Interviewer: The target is alpha-ketoglutarate-dependent dioxygenase AlkB from Actinomycetota.

Target sequence: MYRQPSLFGTDEVGVDAAFNSLDRRWLDAASYVDYCPTWLSGADGVFEQLLNGVTWLTRQVPMYDRIVDEPRLHSWWRASGATPEPLLVLAEARAVLSEHYGVAFDTIGLNYYRDQHDSVAWHRDRHQRSVRNPIVAIVSVGDRRPFRLRPHGGGASIVYQLGHGDLLVMGGACQHGWEHTITKLTTGVGPRISITYRHGTVDDAAGEGAGAPDYELPAQNPVLGSERRDPGRLLPGVGSGH

Starting minibinder: MEFVLDEEDFKGEDLYAVGEKIAKFLKKNAGVKVTEIDPDADRKDPDVLMRLRADDGRTVTVRKKDGKLYVKVE

In silico complex, binder last:
Amino acid sequence: MYRQPSLFGTDEVGVDAAFNSLDRRWLDAASYVDYCPTWLSGADGVFEQLLNGVTWLTRQVPMYDRIVDEPRLHSWWRASGATPEPLLVLAEARAVLSEHYGVAFDTIGLNYYRDQHDSVAWHRDRHQRSVRNPIVAIVSVGDRRPFRLRPHGGGASIVYQLGHGDLLVMGGACQHGWEHTITKLTTGVGPRISITYRHGTVDDAAGEGAGAPDYELPAQNPVLGSERRDPGRLLPGVGSGH
Amino acid sequence: MEFVLDEEDFKGEDLYAVGEKIAKFLKKNAGVKVTEIDPDADRKDPDVLMRLRADDGRTVTVRKKDGKLYVKVE
């Protein structure tokens, strides 16, 4: 017997269209982060429907001297495609975010962090090559994960503890001067899904679904004491997640 | 606080595994509970091998120099 999607709770699914809890932080004179805790209501149902309803893809990537699985699973949706958004509330969120930020969000990137071992390395978001100052909006569902930002190239980081239903938006020059990461944890955590909205991607035919984009190499081989580094080798799409 | 470890005891290991060993050392010897391991080096400070984060908000910086690992908790 098939059961209704609302088996997981009675909370009404929706988004805070008024942005009542929005807290803007300027990282520098031109770069900001907006944070709205519990911006998405009914997040338990959204999490379960995405987890069970999305076809999650794996990706193998070169890592210095070996091939490894990307430490997360992914999926995506594009407005230019033939399919509807994965859930109605994701279409509602896209419209609300587009109105608030004055851009036409046209893609949804999904990343599934299964446990404490899944991660994304320090990176800048490079999906919107034709956009001077891209806006990237992230809705998190599932377990809490630290989301860290630091100046491009290194330095002290700041942290947002992205929890269930939280919205985080990177804007201004954030993708020029700042990097971000989801770090690995030492203690067991449950799964997390990030729902990432981007705009201006219809002009970049090689977006999320194309071959691996260029990424900045980490400063060193991840094996302590390794003598060899290939400076011409590009790191894989590990830096495309949130 | 700062500790000095011998790099040879960790050589050949994945940096995440090195971070886990340092986390165990800090718990046992200093009562510091590490919750995050960031094995990606800081391009602006090439001696930095990795950073860890404690549950109380302190940062652990691990520097590699002259065959030693300098583990500083701030």

Designer: All structures and outcomes here are a model's predictions, plausible but untested by experiment.

Interviewer: What does E13Y/R53E do to the binder?

Designer: Predicted binding is about the same, so the start remains the running best. Loop position 13 keeps its backbone hydrogen bond to target Leu224. Strand position 53 replaces a like-charge pairing with target Arg148 by a salt bridge, but loses its hydrogen bond to target Ser157. Gains and losses may cancel.

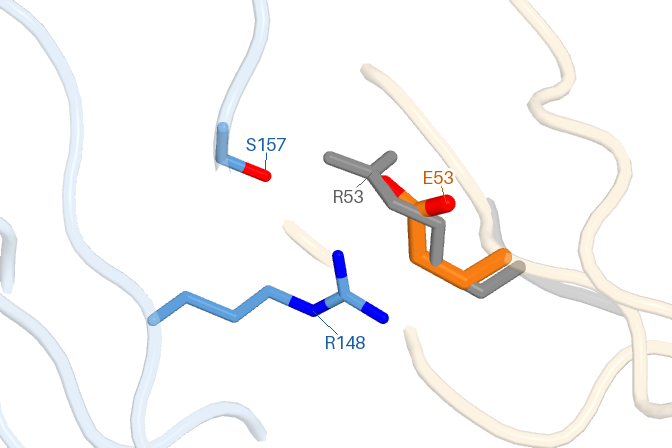
R53E near target Arg148 and Ser157, with the old side chain gray, the new one orange and target residues blue. Dashes in these pictures mark polar contacts in a single prediction; the text counts only contacts that most of the models share.

Interviewer: What about L15W/Y16L, in the first helix?

Designer: This variant is a poorer predicted binder. Leu15 rests against target Gln220, Pro222 and Leu224, whereas tryptophan only grazes that loop, perhaps too bulky to fit. Position 16 trades target Lys184 and Leu185 for Leu234, and binder Gly12 and Glu13 lose their backbone bonds to target Leu224.

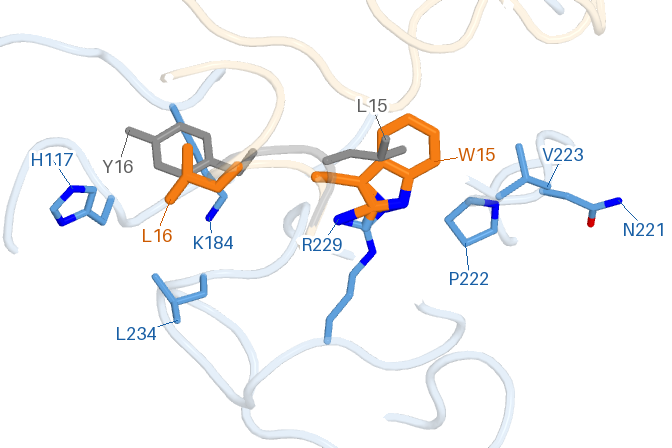
L15W/Y16L with target Lys184, Pro222 and Leu234.

Interviewer: And E13D/L15H?

Designer: The pair is predicted to impair binding. Neither new residue holds a steady contact, so their backbone bonds to target Leu224 and Pro222 disappear. Polar histidine may suit this nonpolar patch less than leucine does, though either substitution could be responsible.

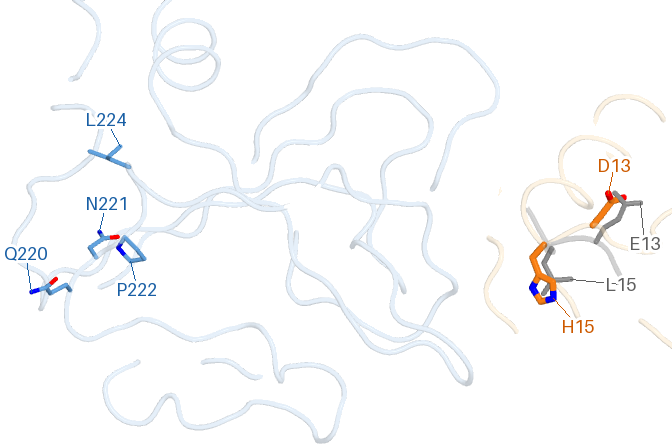
E13D/L15H with target Gln220, Pro222 and Leu224.

Interviewer: How does K44L/K64I fare?

Designer: It is predicted to bind far more weakly, in a different pose. The binder's loop residue Lys44 hydrogen-bonds to target Gly153 and Gly154, while Leu44 lies against target Arg66 instead. Strand position 64 is peripheral before and after, so the lost loop bonds may matter more.

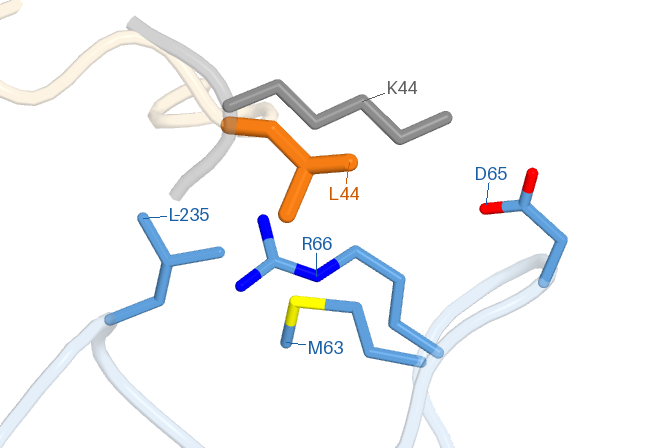
K44L near target Asp65 and Arg66, with the old binder overlaid on the new pose.

Interviewer: What happens with I37V/R53Y?

Designer: This is a far better predicted binder and becomes the running best. Val37, in the second strand, keeps the backbone bond to target Lys184 but loses contact with target Thr186. Tyr53 gives up the bond to target Ser157 and stays against target Arg148. An aromatic ring suits arginine's flat, charged group and removes a repulsion, which may explain the gain, although neither substitution appears alone.

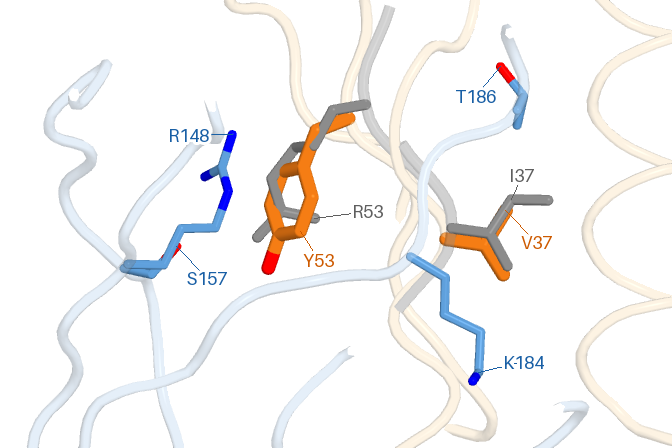
I37V/R53Y with target Arg148, Ser157, Lys184 and Thr186.

Interviewer: With those carried forward, what does R43L/R51A do?

Designer: It is computed to be unfavorable. The binder's loop residue Arg43, though close to target Arg150, makes salt bridges to target Glu179 and Glu216 and a backbone bond to Gly153. Leucine loses these and only skims the surface. Ala51 gives up just a faint contact with target Gly155.

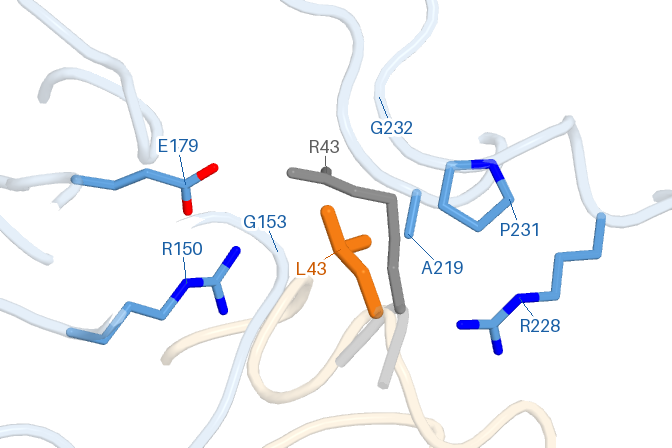
R43L with target Arg150, Gly153 and Glu179.

Interviewer: And D38R/R43N?

Designer: Predicted binding is far weaker, and the binder cannot be placed reliably. The substitutions remove Arg43's charge along with Asp38, a strand residue that touches and hydrogen-bonds to target Trp122. Either loss could matter.

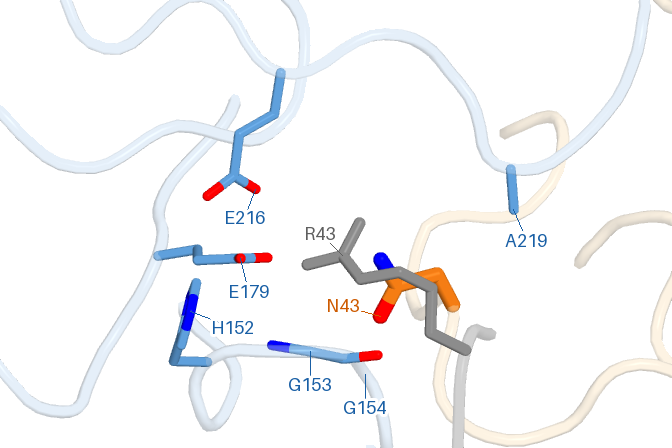
R43N overlaid on the earlier pose, near target Gly153, Glu179 and Glu216.

Interviewer: What comes of R43L/Y53Q?

Designer: It is a far poorer predicted binder. Leu43 keeps the backbone bond to target Gly153 but no salt bridges, and Gln53 still meets target Arg148. The drop exceeds that of R43L/R51A, suggesting that glutamine is a poor stand-in for the ring.

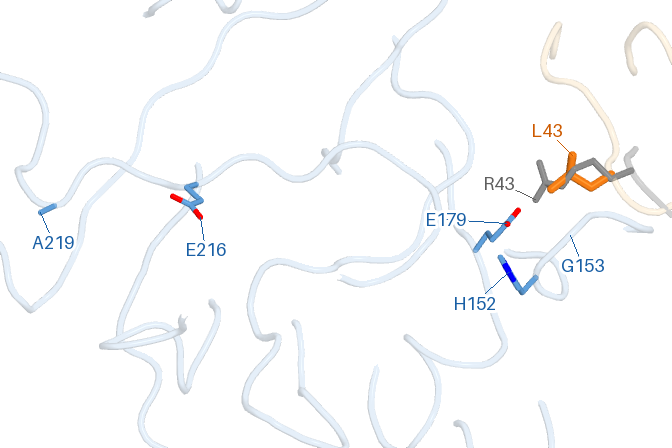
R43L with target Gly153, Glu179 and Glu216.

Interviewer: How about G12Q/Y53Q?

Designer: This is predicted to impair binding greatly. Gln53 again touches target Arg148, while Gln12 loses glycine's backbone bond to target Leu224, and binder Leu15 loses its bond to target Pro222. The binder's loop may need glycine's flexibility, though the missing ring could also contribute.

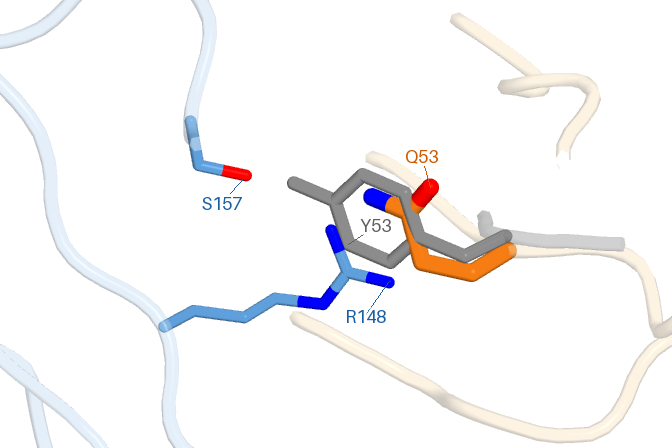
Y53Q with target Arg148 and Ser157.

Interviewer: What does D14S/E36Q change?

Designer: The variant is predicted to bind more weakly. Loop position 14 stays marginal. In the second strand, Gln36 replaces the salt bridge to target Arg148 with a hydrogen bond and loses contact with target Leu185, so the negative charge probably helps.

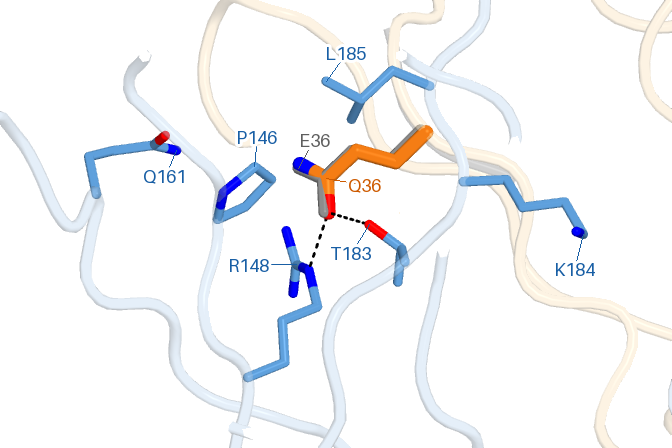
E36Q with target Pro146, Arg148, Thr183 and Leu185.

Interviewer: And R43D/Y53K?

Designer: That is computed to be strongly unfavorable, with no dependable binding arrangement. In the earlier pose, Asp43 would face target Glu179 and Glu216, and Lys53 would face target Arg148, so repulsion is plausible at both sites.

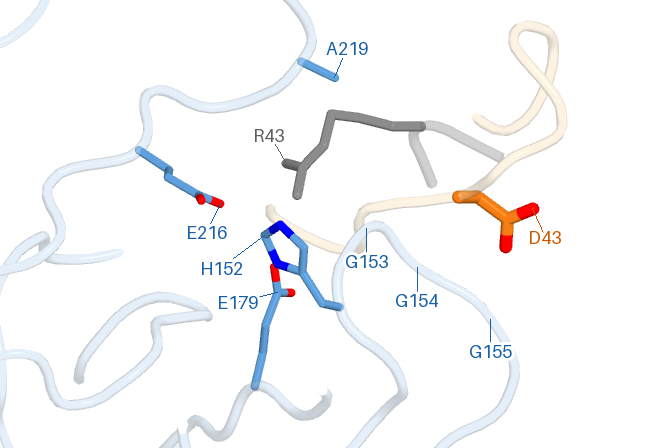
R43D overlaid on the earlier pose, near target Glu179 and Glu216.

Interviewer: Where does Y16F/R43H land?

Designer: Predicted binding is essentially unchanged, and the running best stays. Phe16 touches target Lys184 as tyrosine does. His43 loses the salt bridges but keeps its bond and packing with target Gly153 and adds target Ala219. Close fit may therefore matter more here than charge.

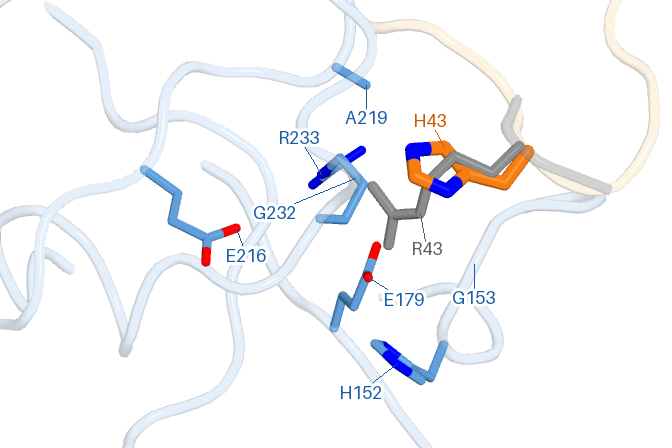
R43H with target Gly153, Glu179, Glu216 and Ala219.

Interviewer: What about K44D/Y53K?

Designer: It is predicted to bind much more weakly, and its placement is uncertain. Lys44's bonds to the backbone of target His152 and Gly154 may be lost, and Lys53 would put a positive charge back beside target Arg148.

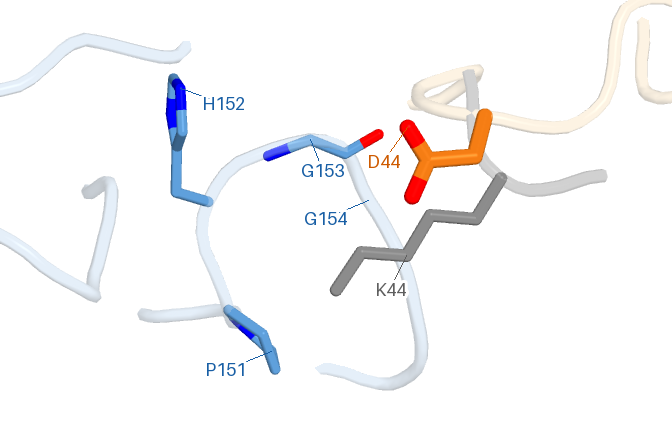
K44D overlaid on the earlier pose, near target His152, Gly153 and Gly154.

Interviewer: How does E36W/K44R do?

Designer: It is a much poorer predicted binder, with no trustworthy pose to inspect. Arg44 retains lysine's charge, but bulky Trp36 cannot form glutamate's salt bridge to target Arg148, making it a plausible but unproven cause.

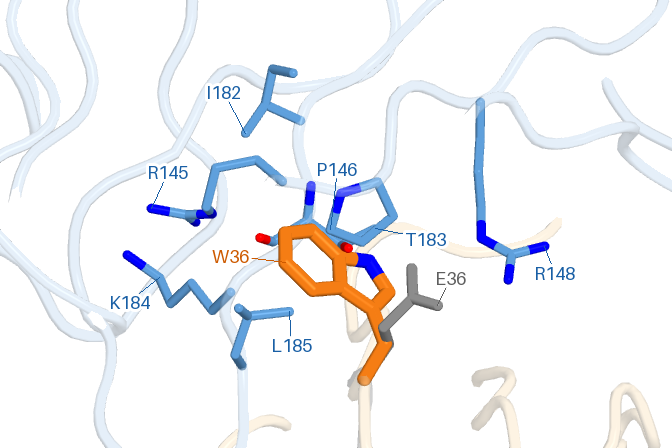
E36W overlaid on the earlier pose, near target Pro146, Arg148 and Thr183.

Interviewer: And E36D/D42E?

Designer: The exchange is predicted to impair binding. Shorter Asp36 keeps the salt bridge to target Arg148 but no longer reaches target Pro146. Loop residue Glu42 preserves aspartate's contacts with target Gly154 and Gly155. Length may thus count alongside charge at position 36.

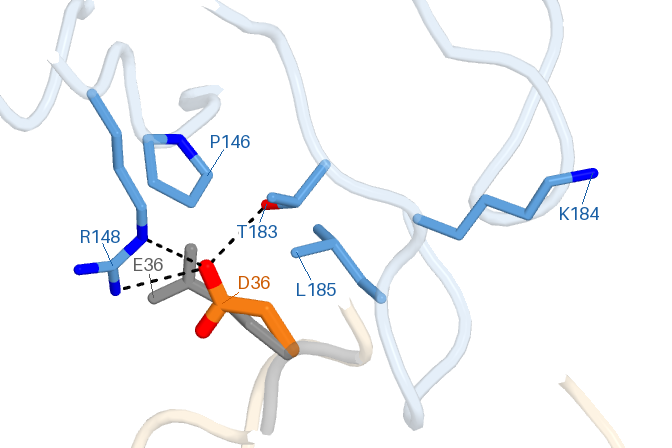
E36D with target Pro146, Arg148 and Thr183.

Interviewer: What is the effect of V34D/Y53Q?

Designer: It is computed to be highly unfavorable, and no reliable pose emerges. The binder's loop residue Val34 bonds to target Thr186 through its backbone, so that contact says little about aspartate's effect. The ring against target Arg148 is also gone again.

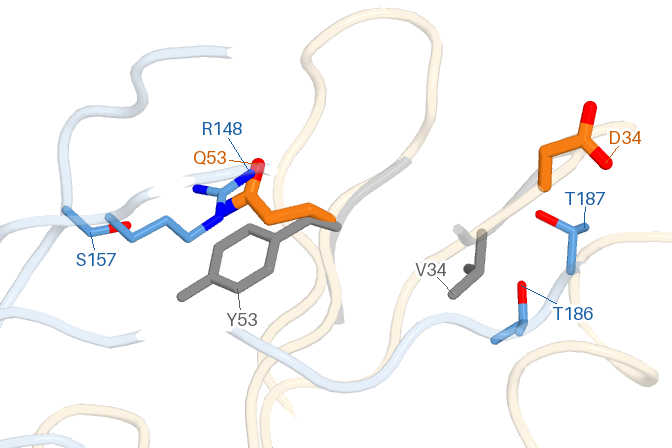
V34D/Y53Q overlaid on the earlier pose, near target Arg148 and Thr186.

Interviewer: What about P39E/K44N?

Designer: This variant is predicted to bind more tightly and becomes the running best. Loop residue Pro39 has no steady contact, whereas Glu39 forms a salt bridge with target Lys184 and touches target Pro236. Asn44 trades lysine's bonds to target His152 and Gly154 for a backbone bond to Gly153. Binder Tyr16 and Asp40 also gain hydrogen bonds, to target Leu185 and Ala219 respectively. The new charge pair may drive the gain, but the substitutions cannot be separated.

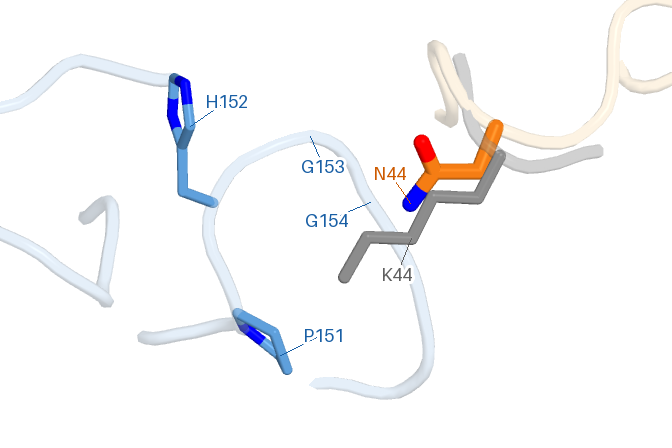
K44N with target His152, Gly153 and Gly154.

Interviewer: Which design is best overall?

Designer: The one carrying I37V/P39E/K44N/R53Y, a far better predicted binder than the start, with a confidently modelled interface.

Final sequence: MEFVLDEEDFKGEDLYAVGEKIAKFLKKNAGVKVTEVDEDADRNDPDVLMRLYADDGRTVTVRKKDGKLYVKVE

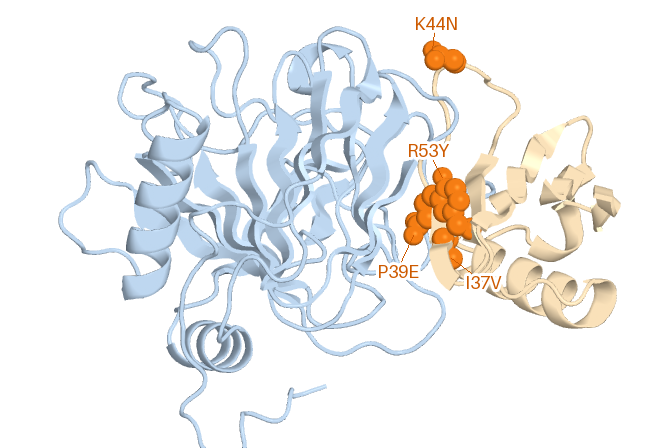
The final complex, with the target pale blue, the binder pale orange and the I37V/P39E/K44N/R53Y side chains as orange spheres.

Interviewer: What does this target want from a binder?

Designer: The predictions favor backbone pairing of binder positions 35 and 37 with target Thr186 and Lys184. Around target Arg148, they favor glutamate at binder position 36 and tyrosine at 53. Binder Asp38 meets target Trp122, and glutamate at 39 complements target Lys184.

Along target Pro222 and Leu224, they favor keeping the binder's flexible Gly12 and nonpolar Leu15, with an aromatic residue at 16 toward target Lys184. Beside target Gly153, arginine or histidine suits binder position 43, and asparagine or lysine suits 44.

Since the substitutions come in pairs, the warnings are tentative. The predictions disfavor lysine or glutamine at 53, a shorter or uncharged residue at 36, tryptophan or histidine at 15, and leucine or aspartate at 43 or 44.